Researcher: The target is a BrnT family toxin from Rhodobium, and the binder is a helical minibinder of 92 residues.

Target sequence: MRFLESQEFPEFEWNERKSESNLEKHGFDFDDAISVFEQPHLVDPCDFPDEERLLAIGLLEGVEIAVIYTIRNQNCRVISARRARKNERRAYHQAIRWLEGEGQDRLGTGQKPDR

Starting binder: QTLAEVLESVMRELRRELKKYFKSSDDYKRFANEFRREQRSKRLSARGKVEDFMEAVEDLYREKKVKMSEREYQRMLEKGEEFIERVDRAAQ

Structure prediction before any mutation:
């Protein structure tokens, strides 16, 4: 599992009917969901035994979501998207806290609130 | 709400509204893929990202690449102005 600040794809692809269904079920479609790739997010290359699938955990308007995708000819094909599960949200926030602490250290503050 | 969350919300609303005026979902996806690639390389402020999108809307309208009436186009421009104000307020 790795943390990325962003990831670029030449194109995004998906089944449009699945995207419309996702909007009805979850309140966001795949065009909304892919915004996670422009922001800090976690990637898990082996969420299931299917090695072709990847899982991205990131925020959509402050809400943790999970995007299941594959890479086809360098393009991102979105397979499904949903709200993140508890353990996925926990992992995301742990990674964000670590990054914020690292960014604080890089900005030259010698003071950490609690040792 | 953070500036990033406000920007994301504004862009979602703009994209969803614009999509309605494309002849097909494939045409919209082609535009969206191209727009995302181009905007990513520009290093724009939050306000600048909304302005950049509205310039693309103007180009689509003038080039007749979307099925917008003049009234619908003017409404889209009004939304753009309102959303720029929202982003500006969040940036303060």
């Amino acid at each position: 599992m790795r943390f990325l600040e962003s990831q670029e794809f030449p194109e995004f692809e998906w089944n449009e009917r699945k995207s419309e269904s996702n909007l009805e079920k979850h309140g966001f479609d795949f065009d909304d969901a892919i915004s996670v790739f422009e922001q800090p997010h976690l990637v898990d290359p082996c969420d299931f035994p299917d090695e072709e699938r990847l899982l991205a955990i990131g925020l959509l308007e402050g809400v943790e979501i999970a995007v299941i995708y594959t890479i086809r000819n360098q393009n991102c094909r979105v397979i499904s998207a949903r709200r993140a599960r508890k353990n996925e949200r926990r992992a995301y926030h742990q990674a964000i806290r670590w990054l914020e602490g690292e960014g604080q250290d890089r900005l030259g503050t010698g003071q950490k609130p609690d040792r | 709400q953070t500036l990033a969350e406000v920007l994301e919300s504004v862009m979602r609303e703009l994209r969803r509204e614009l999509k309605k005026y494309f002849k097909s979902s494939d045409d919209y996806k082609r535009f969206a893929n191209e727009f995302r690639r181009e905007q990513r390389s520009k290093r724009l402020s939050a306000r600048g990202k909304v302005e950049d999108f509205m310039e693309a809307v103007e180009d689509l309208y003038r080039e007749k690449k979307v099925k917008m009436s003049e009234r619908e186009y003017q409404r889209m421009l009004e939304k753009g102005e309102e959303f720029i104000e929202r982003v500006d307020r969040a940036a303060q």

Where do they meet?

Modeller: The binder's first two helices lie on an acidic surface that includes target Glu16, Asp31, Asp32 and Glu61, alongside hydrophobic Phe12, Trp14, Ile34 and Leu60. Nothing here is measured: structures and effects on binding are all a model's predictions.

Researcher: Taking the start as our working design, what does Y28G do?

Modeller: Binder Tyr28, in helix 2, rests against target Asp31 and hydrogen-bonds to it. The mutation is predicted to weaken binding greatly and is dropped. Glycine makes no lasting contact, and binder Arg12 and Ser25 lose their packing against target Leu60 and Glu16, respectively. Glycine's flexibility may also loosen the helix.

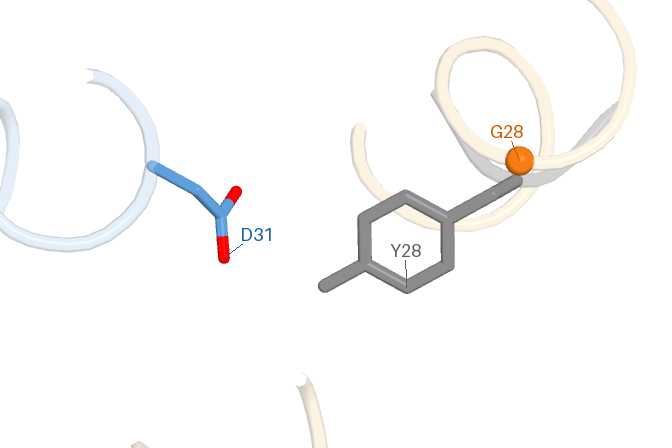
Y28G beside target Asp31, with the old side chain gray, the new residue orange and the target blue. These views use one predicted model apiece and draw its polar contacts as dashes; the discussion ignores those that don't recur across predictions.

Researcher: What about E8Q/D59E?

Modeller: Binder Glu8, in helix 1, hydrogen-bonds to target Ser35 and the Glu61 backbone, and touches Leu60 and Glu61. Binder Asp59, in helix 3, has no steady target partner. This variant is more likely to bind, by the model, and becomes the working design. Gln8 keeps those hydrogen bonds and adds one to the target's Leu59 backbone. A neutral amide plausibly suits the acidic surroundings, though this pair alone cannot assign the credit.

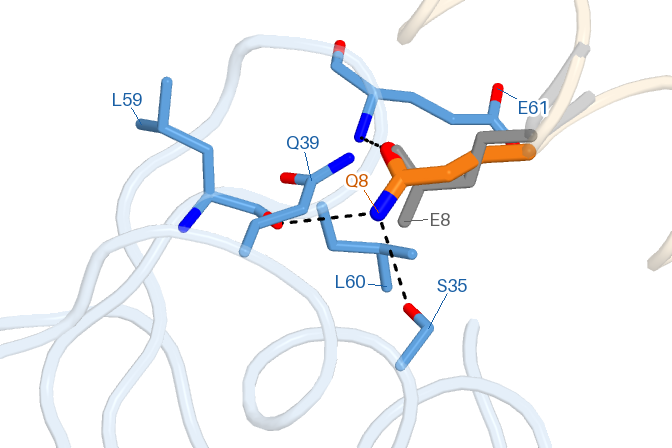
E8Q with target Ser35, Gln39, Leu59, Leu60 and Glu61.

Researcher: And K29M on top of that?

Modeller: Binder Lys29, in helix 2, lies against target Trp14, hydrogen-bonds to its backbone and forms a salt bridge with Glu16. Methionine is predicted to strengthen binding, so the working design is now E8Q/K29M/D59E. Only the Trp14 packing remains. A nonpolar chain beside tryptophan may be worth more than lysine's polar contacts, which must compete with water.

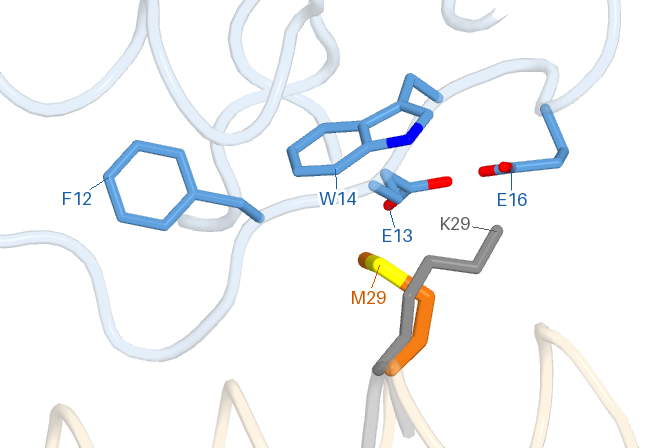
K29M with target Phe12, Glu13, Trp14 and Glu16.

Researcher: How does Q8E/K79L fare?

Modeller: In this working design, binder Gln8 hydrogen-bonds to target Gln39 as well as Ser35 and the Leu59 and Glu61 backbones. Binder Lys79, in helix 4, is off the interface. The variant is less likely to bind, by the model, and is set aside. Glu8 lacks the bonds to target Gln39 and Leu59, a possible cause, although K79L could contribute.

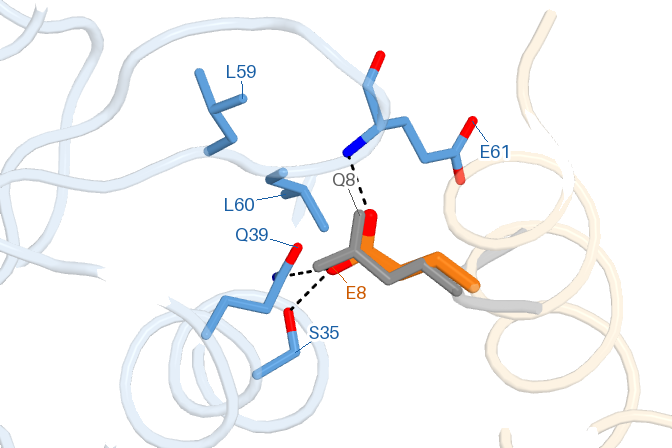
Q8E with target Ser35, Gln39, Leu59, Leu60 and Glu61.

Researcher: And Q8E alone?

Modeller: Replacing that same hydrogen-bonding glutamine is predicted to weaken binding, so Gln8 stays. The bonds to target Gln39 and the Leu59 backbone vanish again, and now the effect belongs to position 8. Glutamate probably suffers because it cannot donate hydrogen bonds as an amide does, and it puts negative charge beside target Glu61.

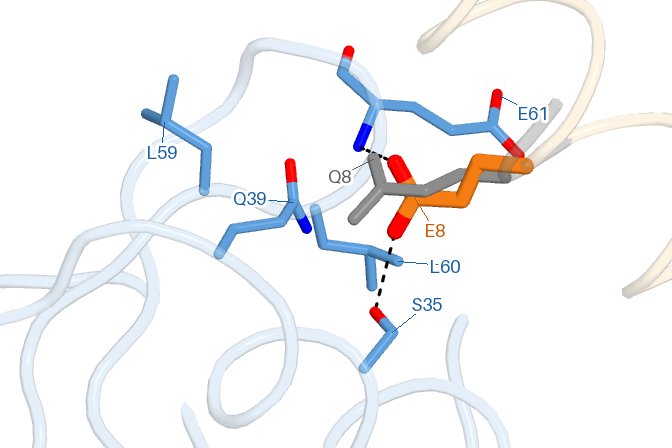
Q8E among target Ser35, Gln39, Leu59, Leu60 and Glu61.

Researcher: What happens with R15K/R37K?

Modeller: Binder Arg15, in helix 1, forms a salt bridge with target Asp31. Binder Arg37, in helix 2, forms one with target Glu11, and both touches Pro10 and bonds to its backbone. Predicted binding is about unchanged, and the arginines stay. Both lysines keep the salt bridges. Lys15 adds packing and a backbone bond at target Asp31, while Lys37 lets go of Pro10. Positive charge may be the main need here, or the changes may offset each other.

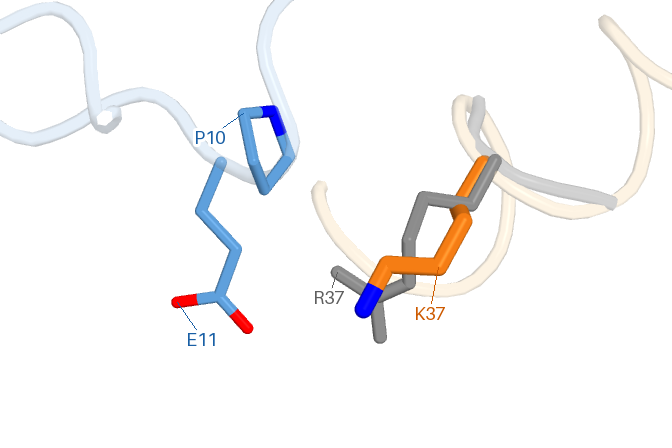
R37K with target Pro10 and Glu11.

Researcher: What of Q8E/K23R?

Modeller: Binder Gln8 has its hydrogen bonds around target Ser35, while binder Lys23 sits in a loop without a steady target contact. By the model, this variant is less likely to bind, and it is not kept. Arg23 finds no partner either, and Glu8 again misses target Gln39 and Leu59, which is probably explanation enough.

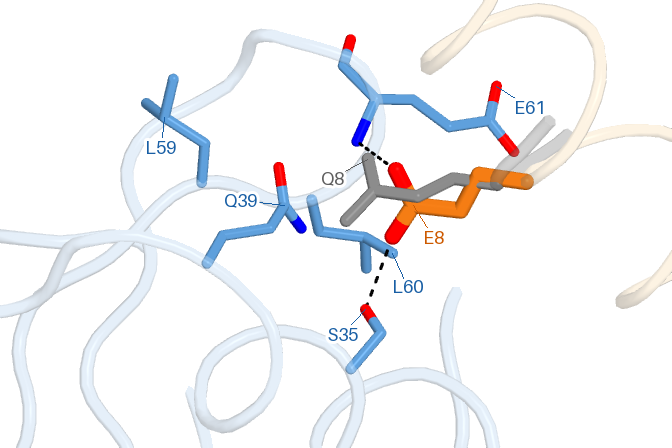
Q8E near target Ser35, Gln39, Leu59, Leu60 and Glu61.

Researcher: And Q8R/Y28E?

Modeller: This replaces the same glutamine and the tyrosine that bonds to target Asp31. The pair is predicted to weaken binding greatly and is discarded. Binder Arg8 trades the amide's contacts for salt bridges with target Asp32 and Glu61. Binder Glu28 holds nothing and may be repelled by target Asp31. Either mutation could be responsible, but new salt bridges evidently guarantee no gain.

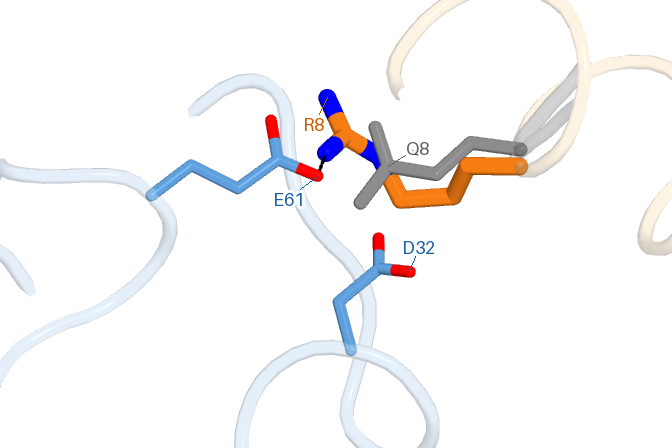
Q8R with target Asp32 and Glu61, the old binder laid onto the new pose.

Researcher: What does R36A do?

Modeller: Binder Arg36, in helix 2, lies against target Phe12 and Ile34 and forms a salt bridge with Asp31. With alanine the design is far less likely to bind, by the model, so arginine stays. Ala36 reaches none of those partners. Arginine seems to do two jobs, covering hydrophobic surface with its long stem and pairing its charged tip with an acid.

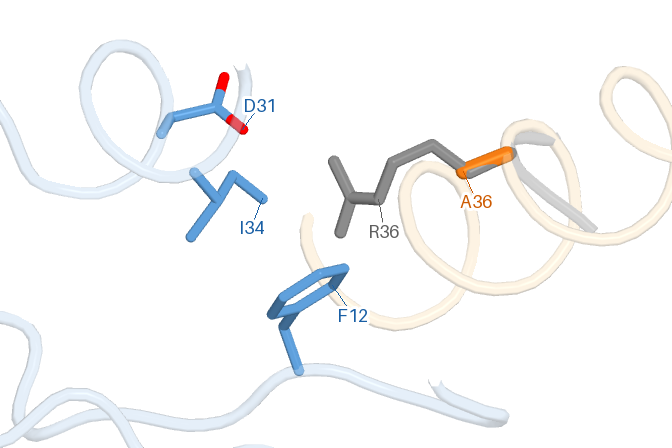
R36A with target Phe12, Asp31 and Ile34.

Researcher: How about R12H/R40H?

Modeller: Binder Arg12, in helix 1, forms salt bridges with target Asp32 and Glu61 and bonds to the Gly27 backbone. Binder Arg40, in helix 2, touches the target's Glu8 and bonds to its Phe9 backbone. These mutations are predicted to weaken binding sharply and are dropped. His12 hydrogen-bonds to target Asp32 and Glu61, and His40 to target Glu8, but the salt bridges and backbone bonds are gone. Histidine is probably too short and too weakly charged at one or both positions.

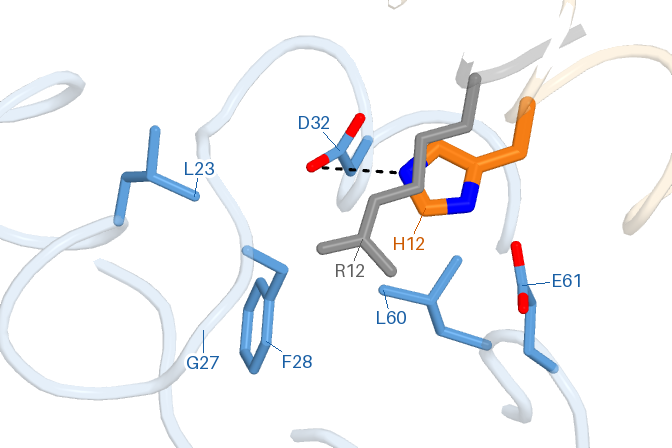
R12H with target Leu23, Gly27, Phe28, Asp32, Leu60 and Glu61.

Researcher: And Q8H/R36N?

Modeller: That changes binder Gln8, with its bonds around target Ser35, and binder Arg36, which spans target Phe12, Ile34 and Asp31. The variant is far less likely to bind, by the model, and is set aside. It cannot be placed reliably on the target, so its contacts are unknown. The result fits the earlier losses at both positions without separating them.

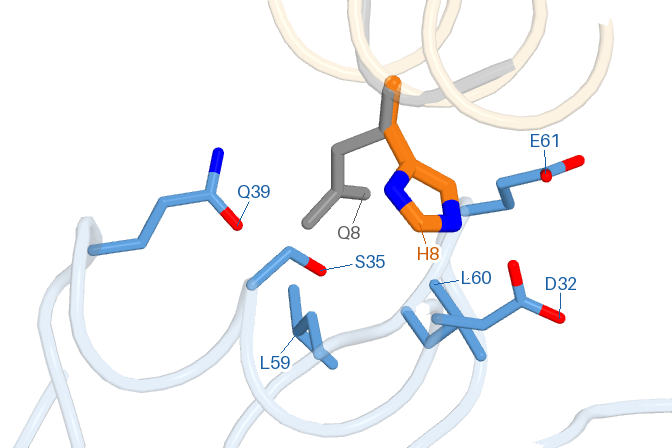
Q8H laid onto the earlier design's pose, with target Asp32, Ser35, Gln39, Leu59, Leu60 and Glu61.

Researcher: What about E72D?

Modeller: Binder Glu72, in helix 4, has no lasting contact with the target. The variant is about as likely to bind, by the model, and the working design stands. Aspartate makes no contact either, so a shorter acid here probably matters little.

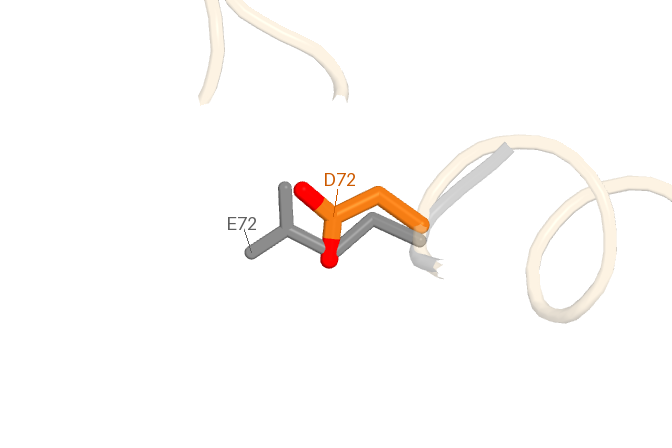
E72D, with no target residue near enough to draw.

Researcher: How does E5L/Q8Y compare?

Modeller: Binder Glu5, in helix 1, touches target Glu61 and Gly62, a turn away from Gln8 and its hydrogen bonds. The pair is predicted to weaken binding and is not kept. Leu5 touches only target Glu61. Tyr8 bonds to target Asp32 and lies against it, Leu60 and Glu61, but loses the amide's bonds. Binder Arg12 also loses its bond to target Gly27 and its salt bridge with Asp32, so the bulky ring may be disturbing its neighbour, though Leu5 could share the blame.

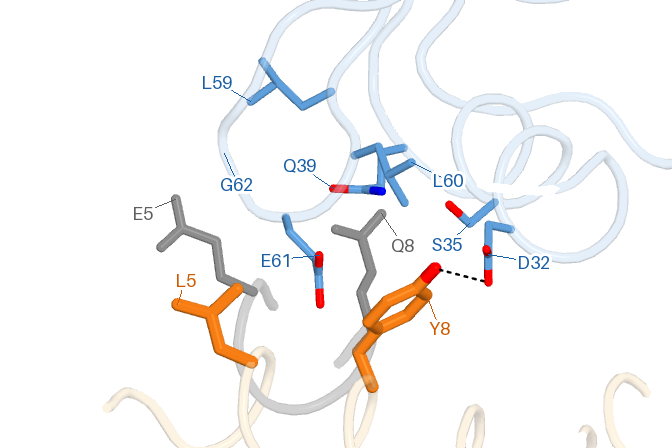
E5L/Q8Y with target Asp32, Ser35, Gln39 and Leu59 through Gly62.

Researcher: And K65L?

Modeller: Binder Lys65 is in a loop outside the interface. Predicted binding stays about the same, and the mutation is not adopted. Leucine finds no target partner, which probably explains the indifference.

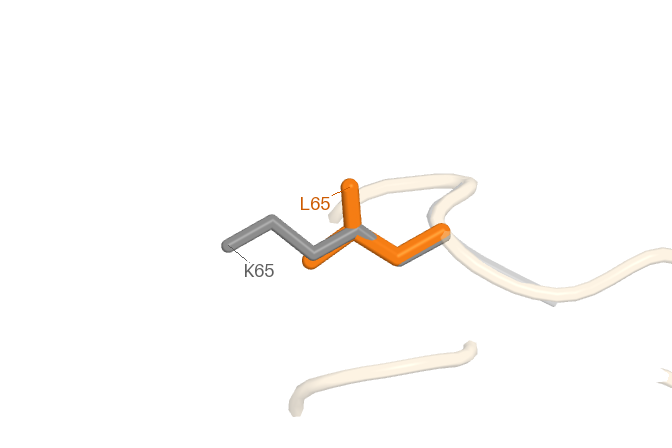
K65L, with no target residue close enough to show.

Researcher: What does K19L/N33D do?

Modeller: Binder Lys19, in helix 1, forms a salt bridge with target Glu16. Binder Asn33, in helix 2, touches target Glu11 and hydrogen-bonds to the Phe12 backbone. Together the mutations are predicted to weaken binding greatly, and neither is kept. The modelled placement is too uncertain to read contacts from. Removing a positive charge and adding a negative one plausibly suits this acidic surface poorly.

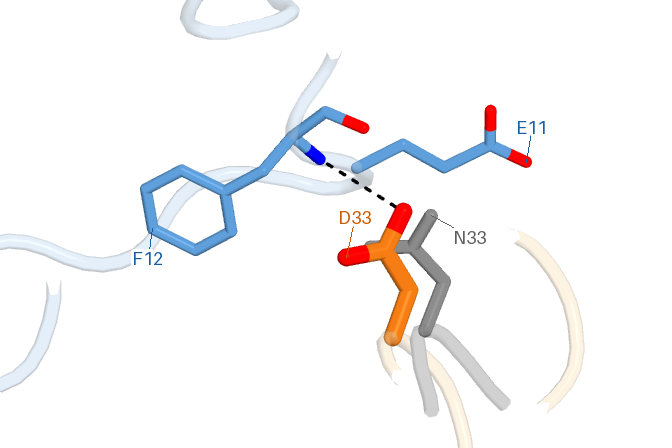
N33D with target Glu11 and Phe12.

Researcher: And Y28N/N33W?

Modeller: Binder Tyr28 bonds to target Asp31, and binder Asn33 to the target's Phe12 backbone. By the model, this variant is far less likely to bind, and it is dropped. No trustworthy arrangement emerges, so contacts cannot explain the result. Asparagine may be too short at 28, or tryptophan too bulky at 33.

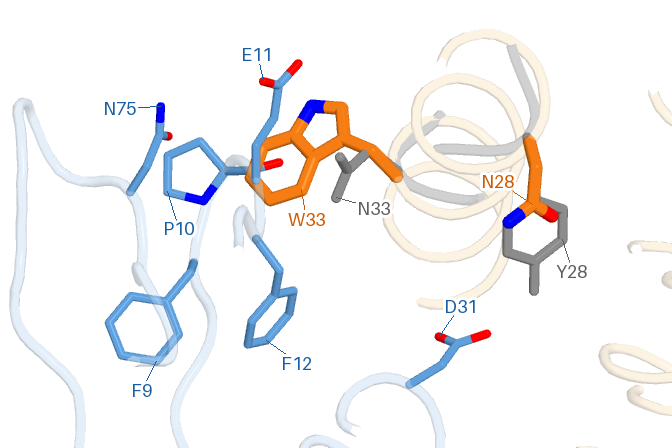
Y28N/N33W laid onto the earlier design's pose, with target Phe9, Pro10, Glu11, Phe12, Asp31 and Asn75.

Researcher: Which design comes out best overall?

Modeller: E8Q/K29M/D59E, which is far more likely to bind than the start, by the model.

Its sequence: QTLAEVLQSVMRELRRELKKYFKSSDDYMRFANEFRREQRSKRLSARGKVEDFMEAVEELYREKKVKMSEREYQRMLEKGEEFIERVDRAAQ

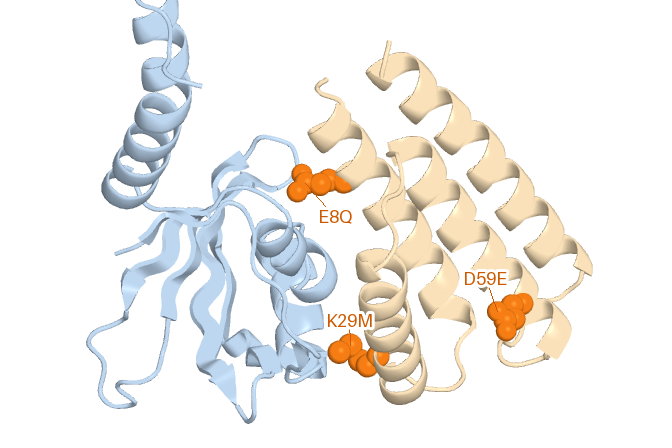
The final complex, with the target pale blue, the binder pale orange and side chains that differ from the start as orange spheres.

Researcher: So what does this target want from a binder?

Modeller: The predictions favor a positively charged face across helices 1 and 2, with neutral side chains at particular spots. Single mutations give the clearest support: glutamine at binder position 8 for hydrogen bonds around target Ser35 and Leu59, methionine at 29 against target Trp14, tyrosine at 28 reaching target Asp31, and arginine at 36 spanning target Phe12, Ile34 and Asp31. Paired mutations suggest, less firmly, keeping binder Arg12, Lys19, Asn33 and Arg40, while lysines at 15 and 37 together serve about as well as arginines.

The predictions disfavor glutamate at 8 and cutting back the side chains at 28 or 36. Bulky residues at 8 or 33, and new acids facing the target, also look risky, though that evidence comes from pairs. The substitutions at binder positions 65 and 72, outside the interface, offer no predicted gain.